Engineer: The target is a DUF59 domain-containing protein, with this sequence: MSRKKRDYAARNLARILKERTDPHGYPMNDEGIVRRLTISDEGDVKMWLKPKMAHCPCCLHDMLLLKEEIGSQRGVSSVKFKIVDIPGSEEWDAALS

The starting antibody Fv is: VH: QVQLVESGPGLVQPSQSLSITCTVSGFSSTFHIDHWVRQSPGKGLEWLGVIWNGGLAFYNAAFISRLSITKDNSKSQVFFKMNSLQPNDTAVYYCDRAVNPYPLIEYWGQGTLVTVSA VL: DVLMTQSPLSLPVSLGDQASISCRSSQTPPSKNSINLFEWYLQKPGQSPKLLIYKLSNRYYGVPDRFSGSGSGTDFTLKISRVEAEDLGVYYCFQIFLSSVTFGGGTKLEIK

Predicted complex (target, then binder):
């Protein structure tokens, strides 16, 4: 039963990320942005992200839009983002929480 | 009833610094994004910068060298400080808020007029 | 840098007319998500601006359905199907385009 949730979540995440770009036009499924992705059997999604521009408000707004879009998908119980590899990552984490 | 109130000096001499305090009340959300915008007859509406509830700030590139936006969430206050004012910085200064990622700017303060002597 | 150019600067109308206000970005966004970062505001005389439209085409609470927003690429339009006296004032577009956060120059909707 729980594995069916993970399978739905994984399929939906793959679909969303396949064609999505960040605000600067870079594919979201590029290693440069999505550093790591985990999905629990219960549908808990965690994504480790590096924004292309640490000084760009557009990247932060886009990540919030992405979080909402993923959170609405069948099989997804929760979404958490972790910002990595930039100065101020903790402040970004607070804005995304 | 939500409210944003800008409190500033009114009159500033050239080359002096401007400090404005935005006092916020009536919001129940812990998520908030606070913008600063000014309005002048010559330049219309200009976006100056933004601070997110966790303290993350972004600035208009034209102002970044002389502008600082900070906040104290425990006092429900946002602080605007701009250095080296000149007469063309005369404007009405607004603090604005969004409580969700969208709309981008949802609530506007009443504005405070800042006049820089010629 | 990205500029937002509004036209017309002044739009004289009779009450009940249709009105159309244009906003143009100087650059094409690299991502389709940029349309989500576009808003319209109305500033009535003696008041602060107030939100009308967000995410390109969504009416904010209390905004009448005679207001509609649309656009693509670099071109954005606000339409008012039947102008009422309460609609008079200055309309501004606003966009976050990468690191460039800009308002249009304004369009004054006024009586002929």
């Amino acid at each position: 039963m729980s594995r069916k949730k993970r399978d739905y979540a994984a399929r939906n995440l793959a679909r969303i990320l396949k064609e999505r770009t960040d605000p600067h036009g870079y594919p979201m499924n590029d290693e440069g942005i999505v550093r790591r992705l985990t999905i629990s059997d219960e549908g808990d999604v965690k994504m480790w992200l590096k924004p292309k521009m640490a000084h760009c408000p557009c990247c932060l707004h886009d990540m919030l839009l992405l979080k909402e879009e993923i959170g609405s998908q069948r099989g997804v119980s929760s979404v958490k983002f972790k910002i990595v590899d930039i100065p101020g990552s903790e402040e970004w984490d607070a804005a995304l929480s | 009833q939500v409210q944003l109130v800008e409190s500033g000096p009114g009159l500033v001499q050239p080359s002096q610094s401007l400090s404005i305090t935005c006092t916020v009340s009536g919001f129940s959300s812990t998520f908030h994004i606070d913008h600063w915008v000014r309005q002048s007859p010559g330049k219309g509406l200009e976006w100056l910068g933004v601070i997110w509830n966790g303290g993350l700030a972004f600035y208009n590139a034209a102002f970044i060298s002389r502008l600082s936006i900070t906040k104290d969430n425990s006092k429900s206050q946002v602080f605007f400080k701009m250095n080296s004012l000149q007469p063309n910085d005369t404007a009405v200064y607004y603090c604005d808020r969004a409580v969700n990622p969208y709309p981008l700017i949802e609530y506007w303060g009443q504005g405070t007029l800042v006049t820089v002597s010629a | 840098d990205v500029l937002m150019t509004q036209s017309p600067l002044s739009l004289p109308v009779s009450l009940g007319d249709q009105a159309s206000i244009s906003c143009r970005s100087s650059q094409t966004p690299p991502s389709k998500n940029s349309i989500n970062l576009f808003e319209w505001y109305l500033q009535k005389p003696g008041q602060s601006p107030k939100l009308l439209i967000y995410k390109l085409s969504n009416r904010y609470y209390g905004v009448p359905d005679r207001f509609s927003g649309s656009g693509s690429g670099t071109d954005f339009t606000l339409k008012i199907s039947r102008v009422e006296a309460e609609d008079l004032g200055v309309y501004y577009c606003f966009q976050i385009f990468l690191s460039s956060v800009t308002f249009g120059g304004g369009t004054k909707l006024e009586i002929k």

Analyst: All structures and binding changes here are computed predictions, not measurements.

Engineer: Numbering each chain sequentially, with H: for heavy, L: for light and no prefix for the target, is the H:F31->Y variant going to bind worse?

Analyst: No, about equally, by prediction. In CDR-H1, the phenylalanine grazes target L64 and A95. Tyrosine's hydroxyl adds a hydrogen bond to the A95 backbone, but H:W52 leaves L64 and L:S31 loses its bond to T21, which may cancel the benefit. The starting design remains the reference, our best so far.

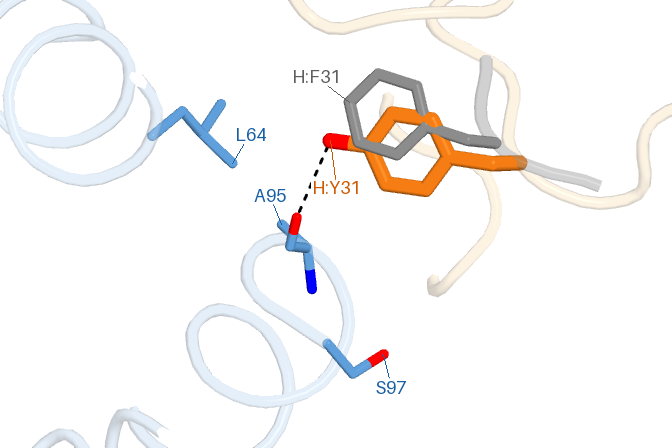
H:F31->Y near L64 and A95, with the old side chain gray, the new one orange and target residues blue. Only one of the repeated predictions is pictured each time, with dashes for its possible hydrogen bonds; a bond that most other predictions lack is treated as absent in the text.

Engineer: Does H:L56->G/H:F58->W/H:P101->E tend to improve or spoil binding?

Analyst: It spoils predicted binding badly and is dropped. In the reference's CDR-H2, H:L56 lies against E91 and W92, while H:F58 covers H55, C56, P57, L60 and W92. In CDR-H3, the H:P101 backbone bonds to H61. The variant cannot be placed reliably, so disrupted packing is only a guess.

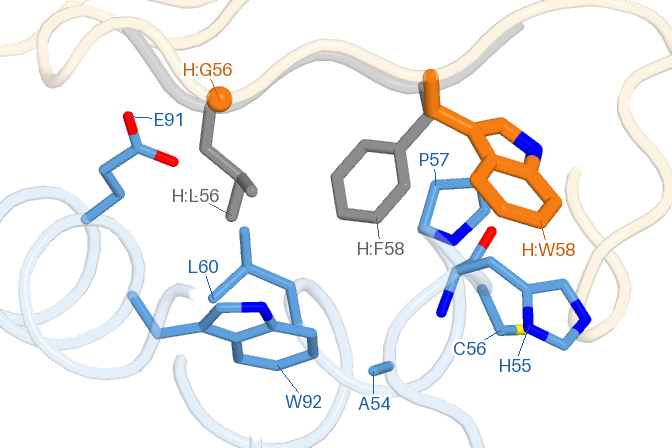
H:F58->W and H:L56->G laid onto the earlier design's pose, near H55, P57, L60, E91 and W92.

Engineer: Gain, loss or no change from L:P30->I?

Analyst: No real change is predicted, so the reference stands. This CDR-L1 proline rests on H24, and isoleucine reaches G25 too. L:N33 picks up R20, but L:S31 releases T21 and P23, and L:L98 leaves P23. It looks like an even trade along this target loop.

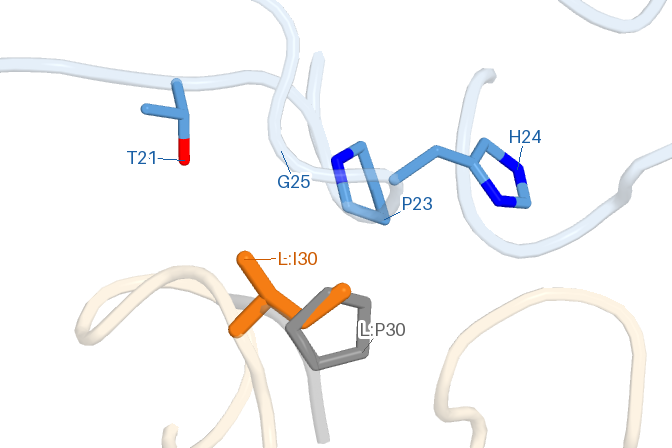
L:P30->I beside T21, P23, H24 and G25.

Engineer: How does H:W52->L/H:L56->N/L:N33->S fare against the reference?

Analyst: It fares far worse in the prediction and is discarded. H:W52 in CDR-H2 originally spans L60, H61, L64 and A95, whereas L:N33 in CDR-L1 only brushes R20, T21 and D62. No dependable arrangement emerges for the variant. Shrinking the ring and making H:L56 polar could remove hydrophobic cover from the target's helices.

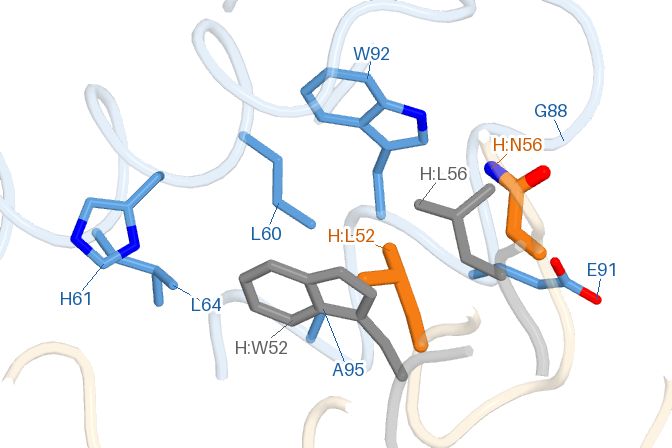
H:W52->L and H:L56->N with L60, H61, L64, E91, W92 and A95.

Engineer: True or false: H:W52->Y/L:L37->K/L:I96->M would cost some binding.

Analyst: False; it gains predicted binding and becomes the reference. H:Y52 keeps L60, H61 and A95 and adds a hydrogen bond to H61. In CDR-L1, L:K37 exchanges leucine's H61 contact for C58 and a salt bridge with D62. In CDR-L3, flexible L:M96 extends from C58 to P57 and H61, though L:L98 loses C58. This round alone cannot divide the credit.

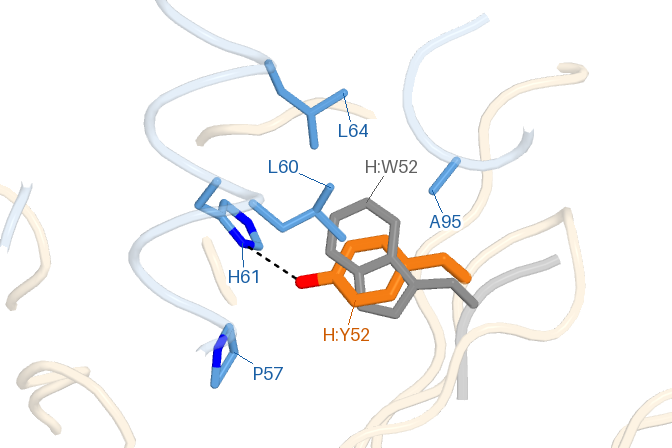
H:W52->Y among P57, L60, H61, L64 and A95.

Engineer: Is the reversion L:K37->L going to bind worse?

Analyst: No, it is predicted to bind better, and it is the new reference. The D62 salt bridge disappears and leucine merely skims H61 and L65, while H:L56 gains L60. Perhaps the bridge does not repay the cost of stripping water from lysine. The previous gain therefore seems to come from H:Y52, L:M96 or both.

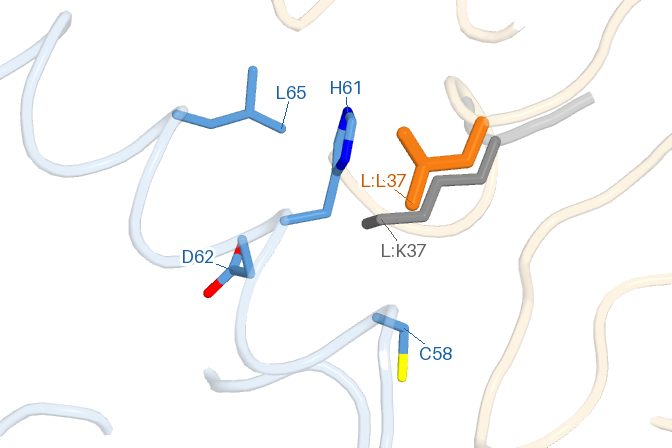
L:K37->L near C58, H61, D62 and L65.

Engineer: Does H:F58->W/L:L98->F/L:S99->T improve binding or spoil it?

Analyst: It is expected to spoil it, so the reference holds. H:W58 keeps phenylalanine's partners and adds a hydrogen bond to H55. In CDR-L3, L:F98 gives up leucine's H24 contact, and L:T99 settles against C56. Both H:F31 and H:Y52 lose L64, suggesting that the bulkier set disturbs the fit elsewhere.

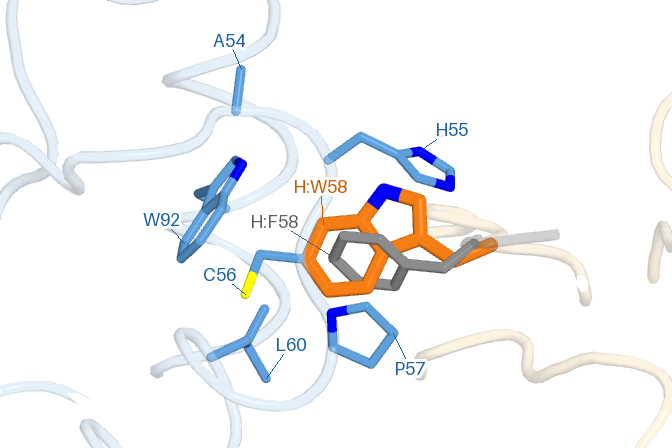
H:F58->W beside H55, C56, P57, L60 and W92.

Engineer: Gain, loss or no change from H:Y52->F/H:P101->K/H:L104->F?

Analyst: A large predicted loss, and nothing is kept. Without the hydroxyl, H:F52 still touches H61 but no longer hydrogen-bonds to it. H:K101 forms a salt bridge with E68 but loses the backbone bond to H61, and H:F104 in CDR-H3 loses leucine's contact there. All three replacements give up an interaction with one histidine, a plausible cause.

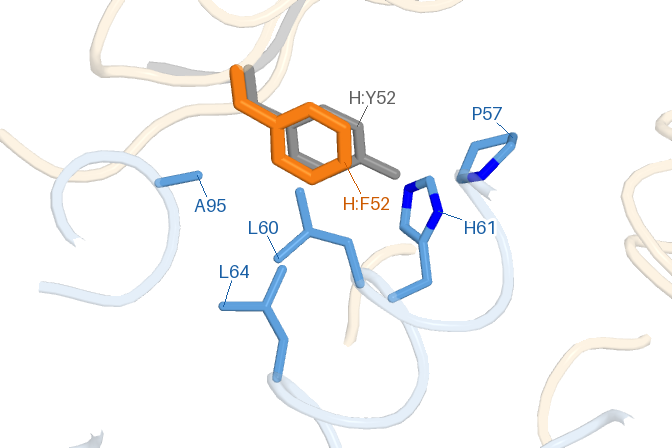
H:Y52->F with L60, H61, L64 and A95.

Engineer: How does H:F31->W compare with the reference?

Analyst: It fares about equally in the model and is not adopted. Tryptophan leans on L64 just as phenylalanine does, while H:L56 slips off L60. The larger ring finds no new partner, so this site seems indifferent among the aromatics tried.

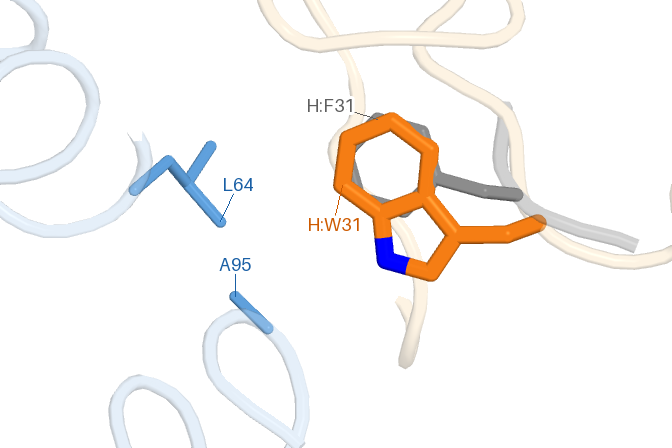
H:F31->W next to L64 and A95.

Engineer: True or false: H:F58->L/L:N33->D/L:L98->M would cost some binding.

Analyst: True, predicted binding is lost, and the reference stays. H:L58 retains H55 and P57 but misses C56, L60 and W92, which the ring covers. L:D33 trades a hydrogen bond to D62 for a salt bridge with R20, yet sits near the like charge of E69. L:M98 loses H24. Reduced packing and repulsion could both contribute.

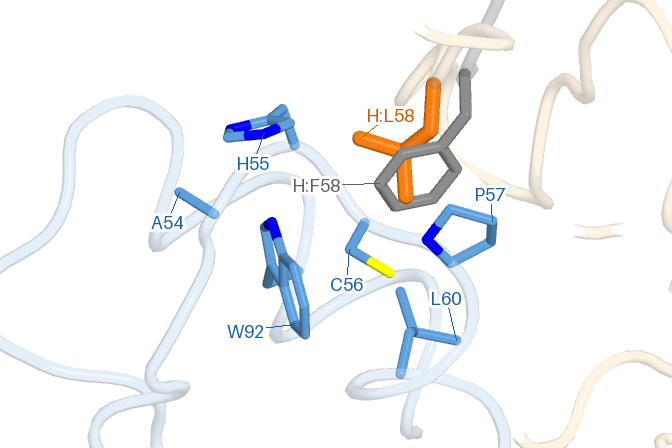
H:F58->L near H55, C56, P57, L60 and W92.

Engineer: Is L:L37->T/L:M96->S/L:V101->L going to bind worse?

Analyst: Yes, worse by prediction, so it is set aside. L:M96 lies against C58 and H61, whereas the short serine hardly reaches C58. L:T37 has no lasting contact, and light-chain position 101 only grazes P57 either way. Losing methionine's nonpolar bulk is a likely explanation, though it is not isolated.

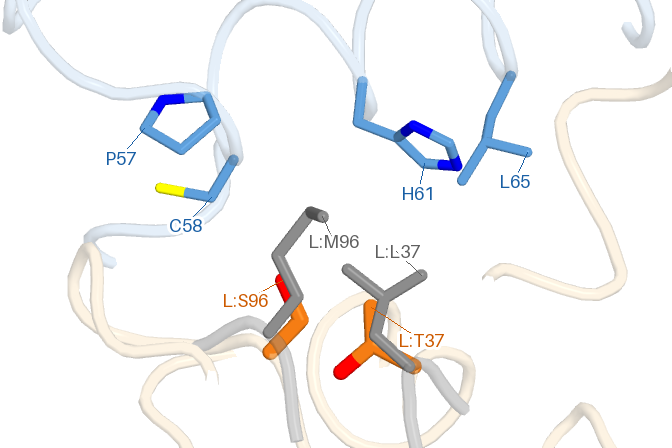
L:M96->S and L:L37->T with P57, C58, H61 and L65.

Engineer: Does H:P103->T/L:N33->W/L:S99->R tend to improve or spoil binding?

Analyst: It improves computed binding, and all three replacements enter the reference. L:W33 hydrogen-bonds to D62 as asparagine does, spreads over D22, P23, C58 and D62, and bonds through its backbone to T21. An indole offers both a donor and a broad face, which may suit this junction of loop and helix. L:R99 rests against M53 and H55, where serine makes only glancing contacts. H:T103 scarcely meets H61, but neighbouring H:Y102 gains a hydrogen bond to E68. Any of the three may contribute.

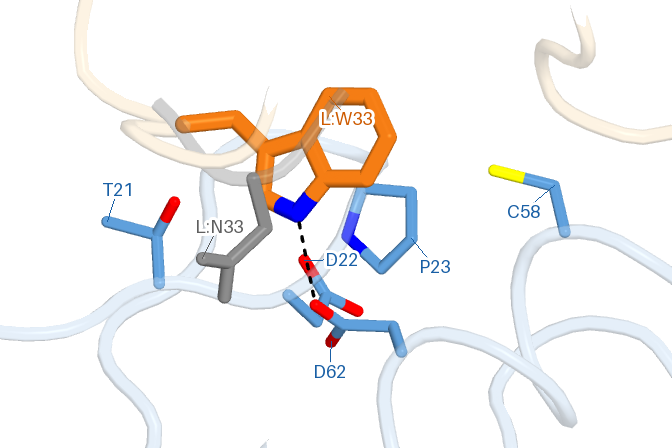
L:N33->W, with the old binder laid onto the new pose, near T21, D22, P23, C58 and D62.

Engineer: Gain, loss or no change from H:N53->Q/L:W33->Y/L:M96->I?

Analyst: A modelled loss, leaving the reference unchanged. L:Y33 holds T21, D22 and P23 but loses C58 and D62. L:I96 keeps P57 and C58 and adds H61, and H:Q53 in CDR-H2 reaches the A94 backbone with a hydrogen bond. Those additions may not offset the smaller ring's losses and the broken bond between H:P101 and H61.

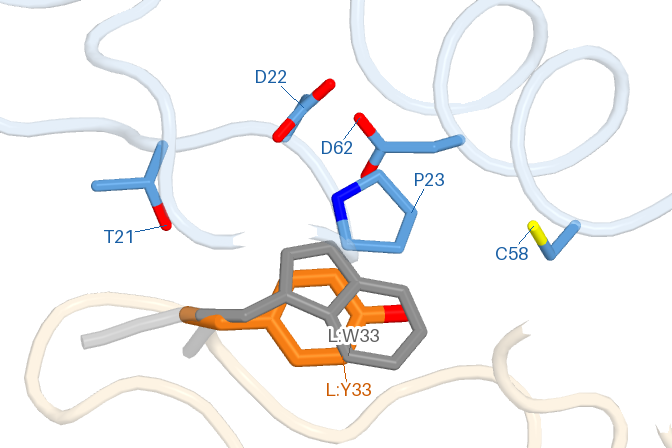
L:W33->Y beside T21, D22, P23, C58 and D62.

Engineer: How does H:L56->W/H:F58->W/L:I35->F fare?

Analyst: Far worse, according to the prediction, and it is not carried forward. In the reference, H:L56 and H:F58 share W92, and L:I35 in CDR-L1 touches R20. Two tryptophans might crowd the W92 patch, but without a trustworthy pose there are no new contacts to confirm that.

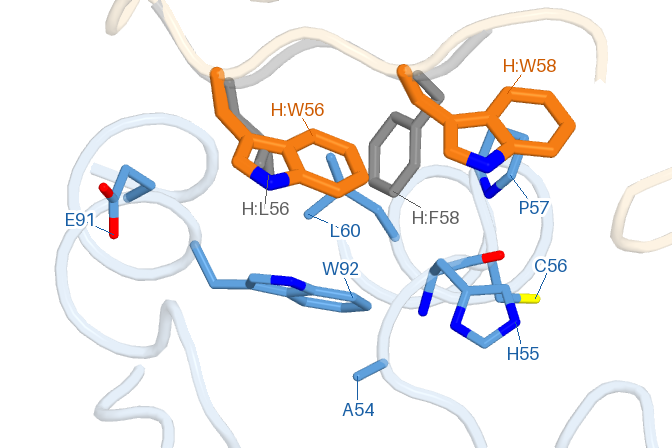
H:F58->W and H:L56->W laid onto the earlier design's pose, with H55, P57, L60, E91 and W92.

Engineer: True or false: H:F31->Y/H:P101->A/H:L104->I would cost some binding.

Analyst: False; predicted binding is about retained, and the reference stays. H:Y31 again bonds to the A95 backbone. H:A101 loses the backbone bond to H61 and the E68 contact but fits against H61, L64 and L65, while H:I104 drifts off H61. Gains and losses appear to balance, so those two H61 interactions seem dispensable here.

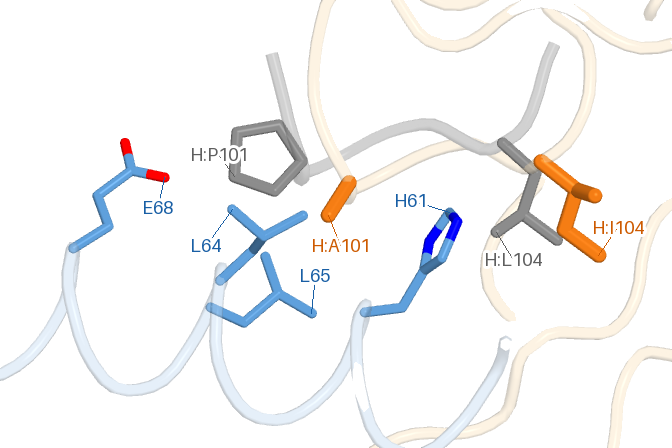
H:P101->A and H:L104->I near H61, L64, L65 and E68.

Engineer: Is H:L56->F/L:P30->M/L:L37->I going to bind worse?

Analyst: Yes, far worse in the model, so it is rejected. H:F56 adds L60, and L:I37 exchanges C58 for D62. L:M30 keeps only H24 of proline's P23, H24 and G25. Both L:K32 and L:W33 lose their backbone bonds to T21, and L:W33 shifts toward E19 and R20. Removing the rigid proline may reshape CDR-L1, although isoleucine is tolerated there in the starting design and the other replacements could matter.

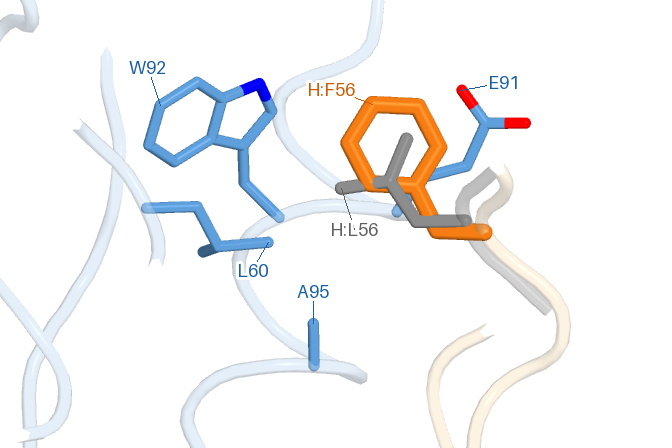
H:L56->F with L60, E91, W92 and A95.

Engineer: Which design is best overall?

Analyst: The one carrying H:W52->Y/H:P103->T/L:N33->W/L:I96->M/L:S99->R, predicted to bind far better than the start: VH: QVQLVESGPGLVQPSQSLSITCTVSGFSSTFHIDHWVRQSPGKGLEWLGVIYNGGLAFYNAAFISRLSITKDNSKSQVFFKMNSLQPNDTAVYYCDRAVNPYTLIEYWGQGTLVTVSA VL: DVLMTQSPLSLPVSLGDQASISCRSSQTPPSKWSINLFEWYLQKPGQSPKLLIYKLSNRYYGVPDRFSGSGSGTDFTLKISRVEAEDLGVYYCFQMFLRSVTFGGGTKLEIK

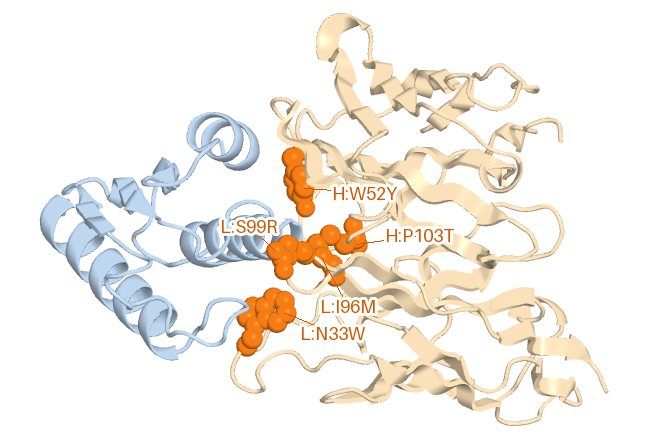
The whole final complex, with the target pale blue, the binder pale orange and side chains that differ from the start as orange spheres.

Engineer: What does this target want from a binder?

Analyst: The predictions favor close nonpolar packing along the helix from P57 to E68, with hydrogen bonds from aromatic side chains: H:Y52 to H61, L:W33 to D62 and H:Y102 to E68. They favor H:F58 and H:L56 around W92, flexible L:M96 on P57 and C58, and long L:R99 against M53 and H55. L:P30, L:W33 and L:L98 cover the target's T21 to G25 loop.

They disfavor lysine in place of L:L37, despite its salt bridge, and see little benefit in other aromatics at H:F31. Every combination replacing H:L56 or H:F58 loses predicted binding, as do those removing the H:Y52 hydroxyl or shrinking L:W33. Most of these preferences come from grouped replacements, so they are firmer for the combinations than for any single residue.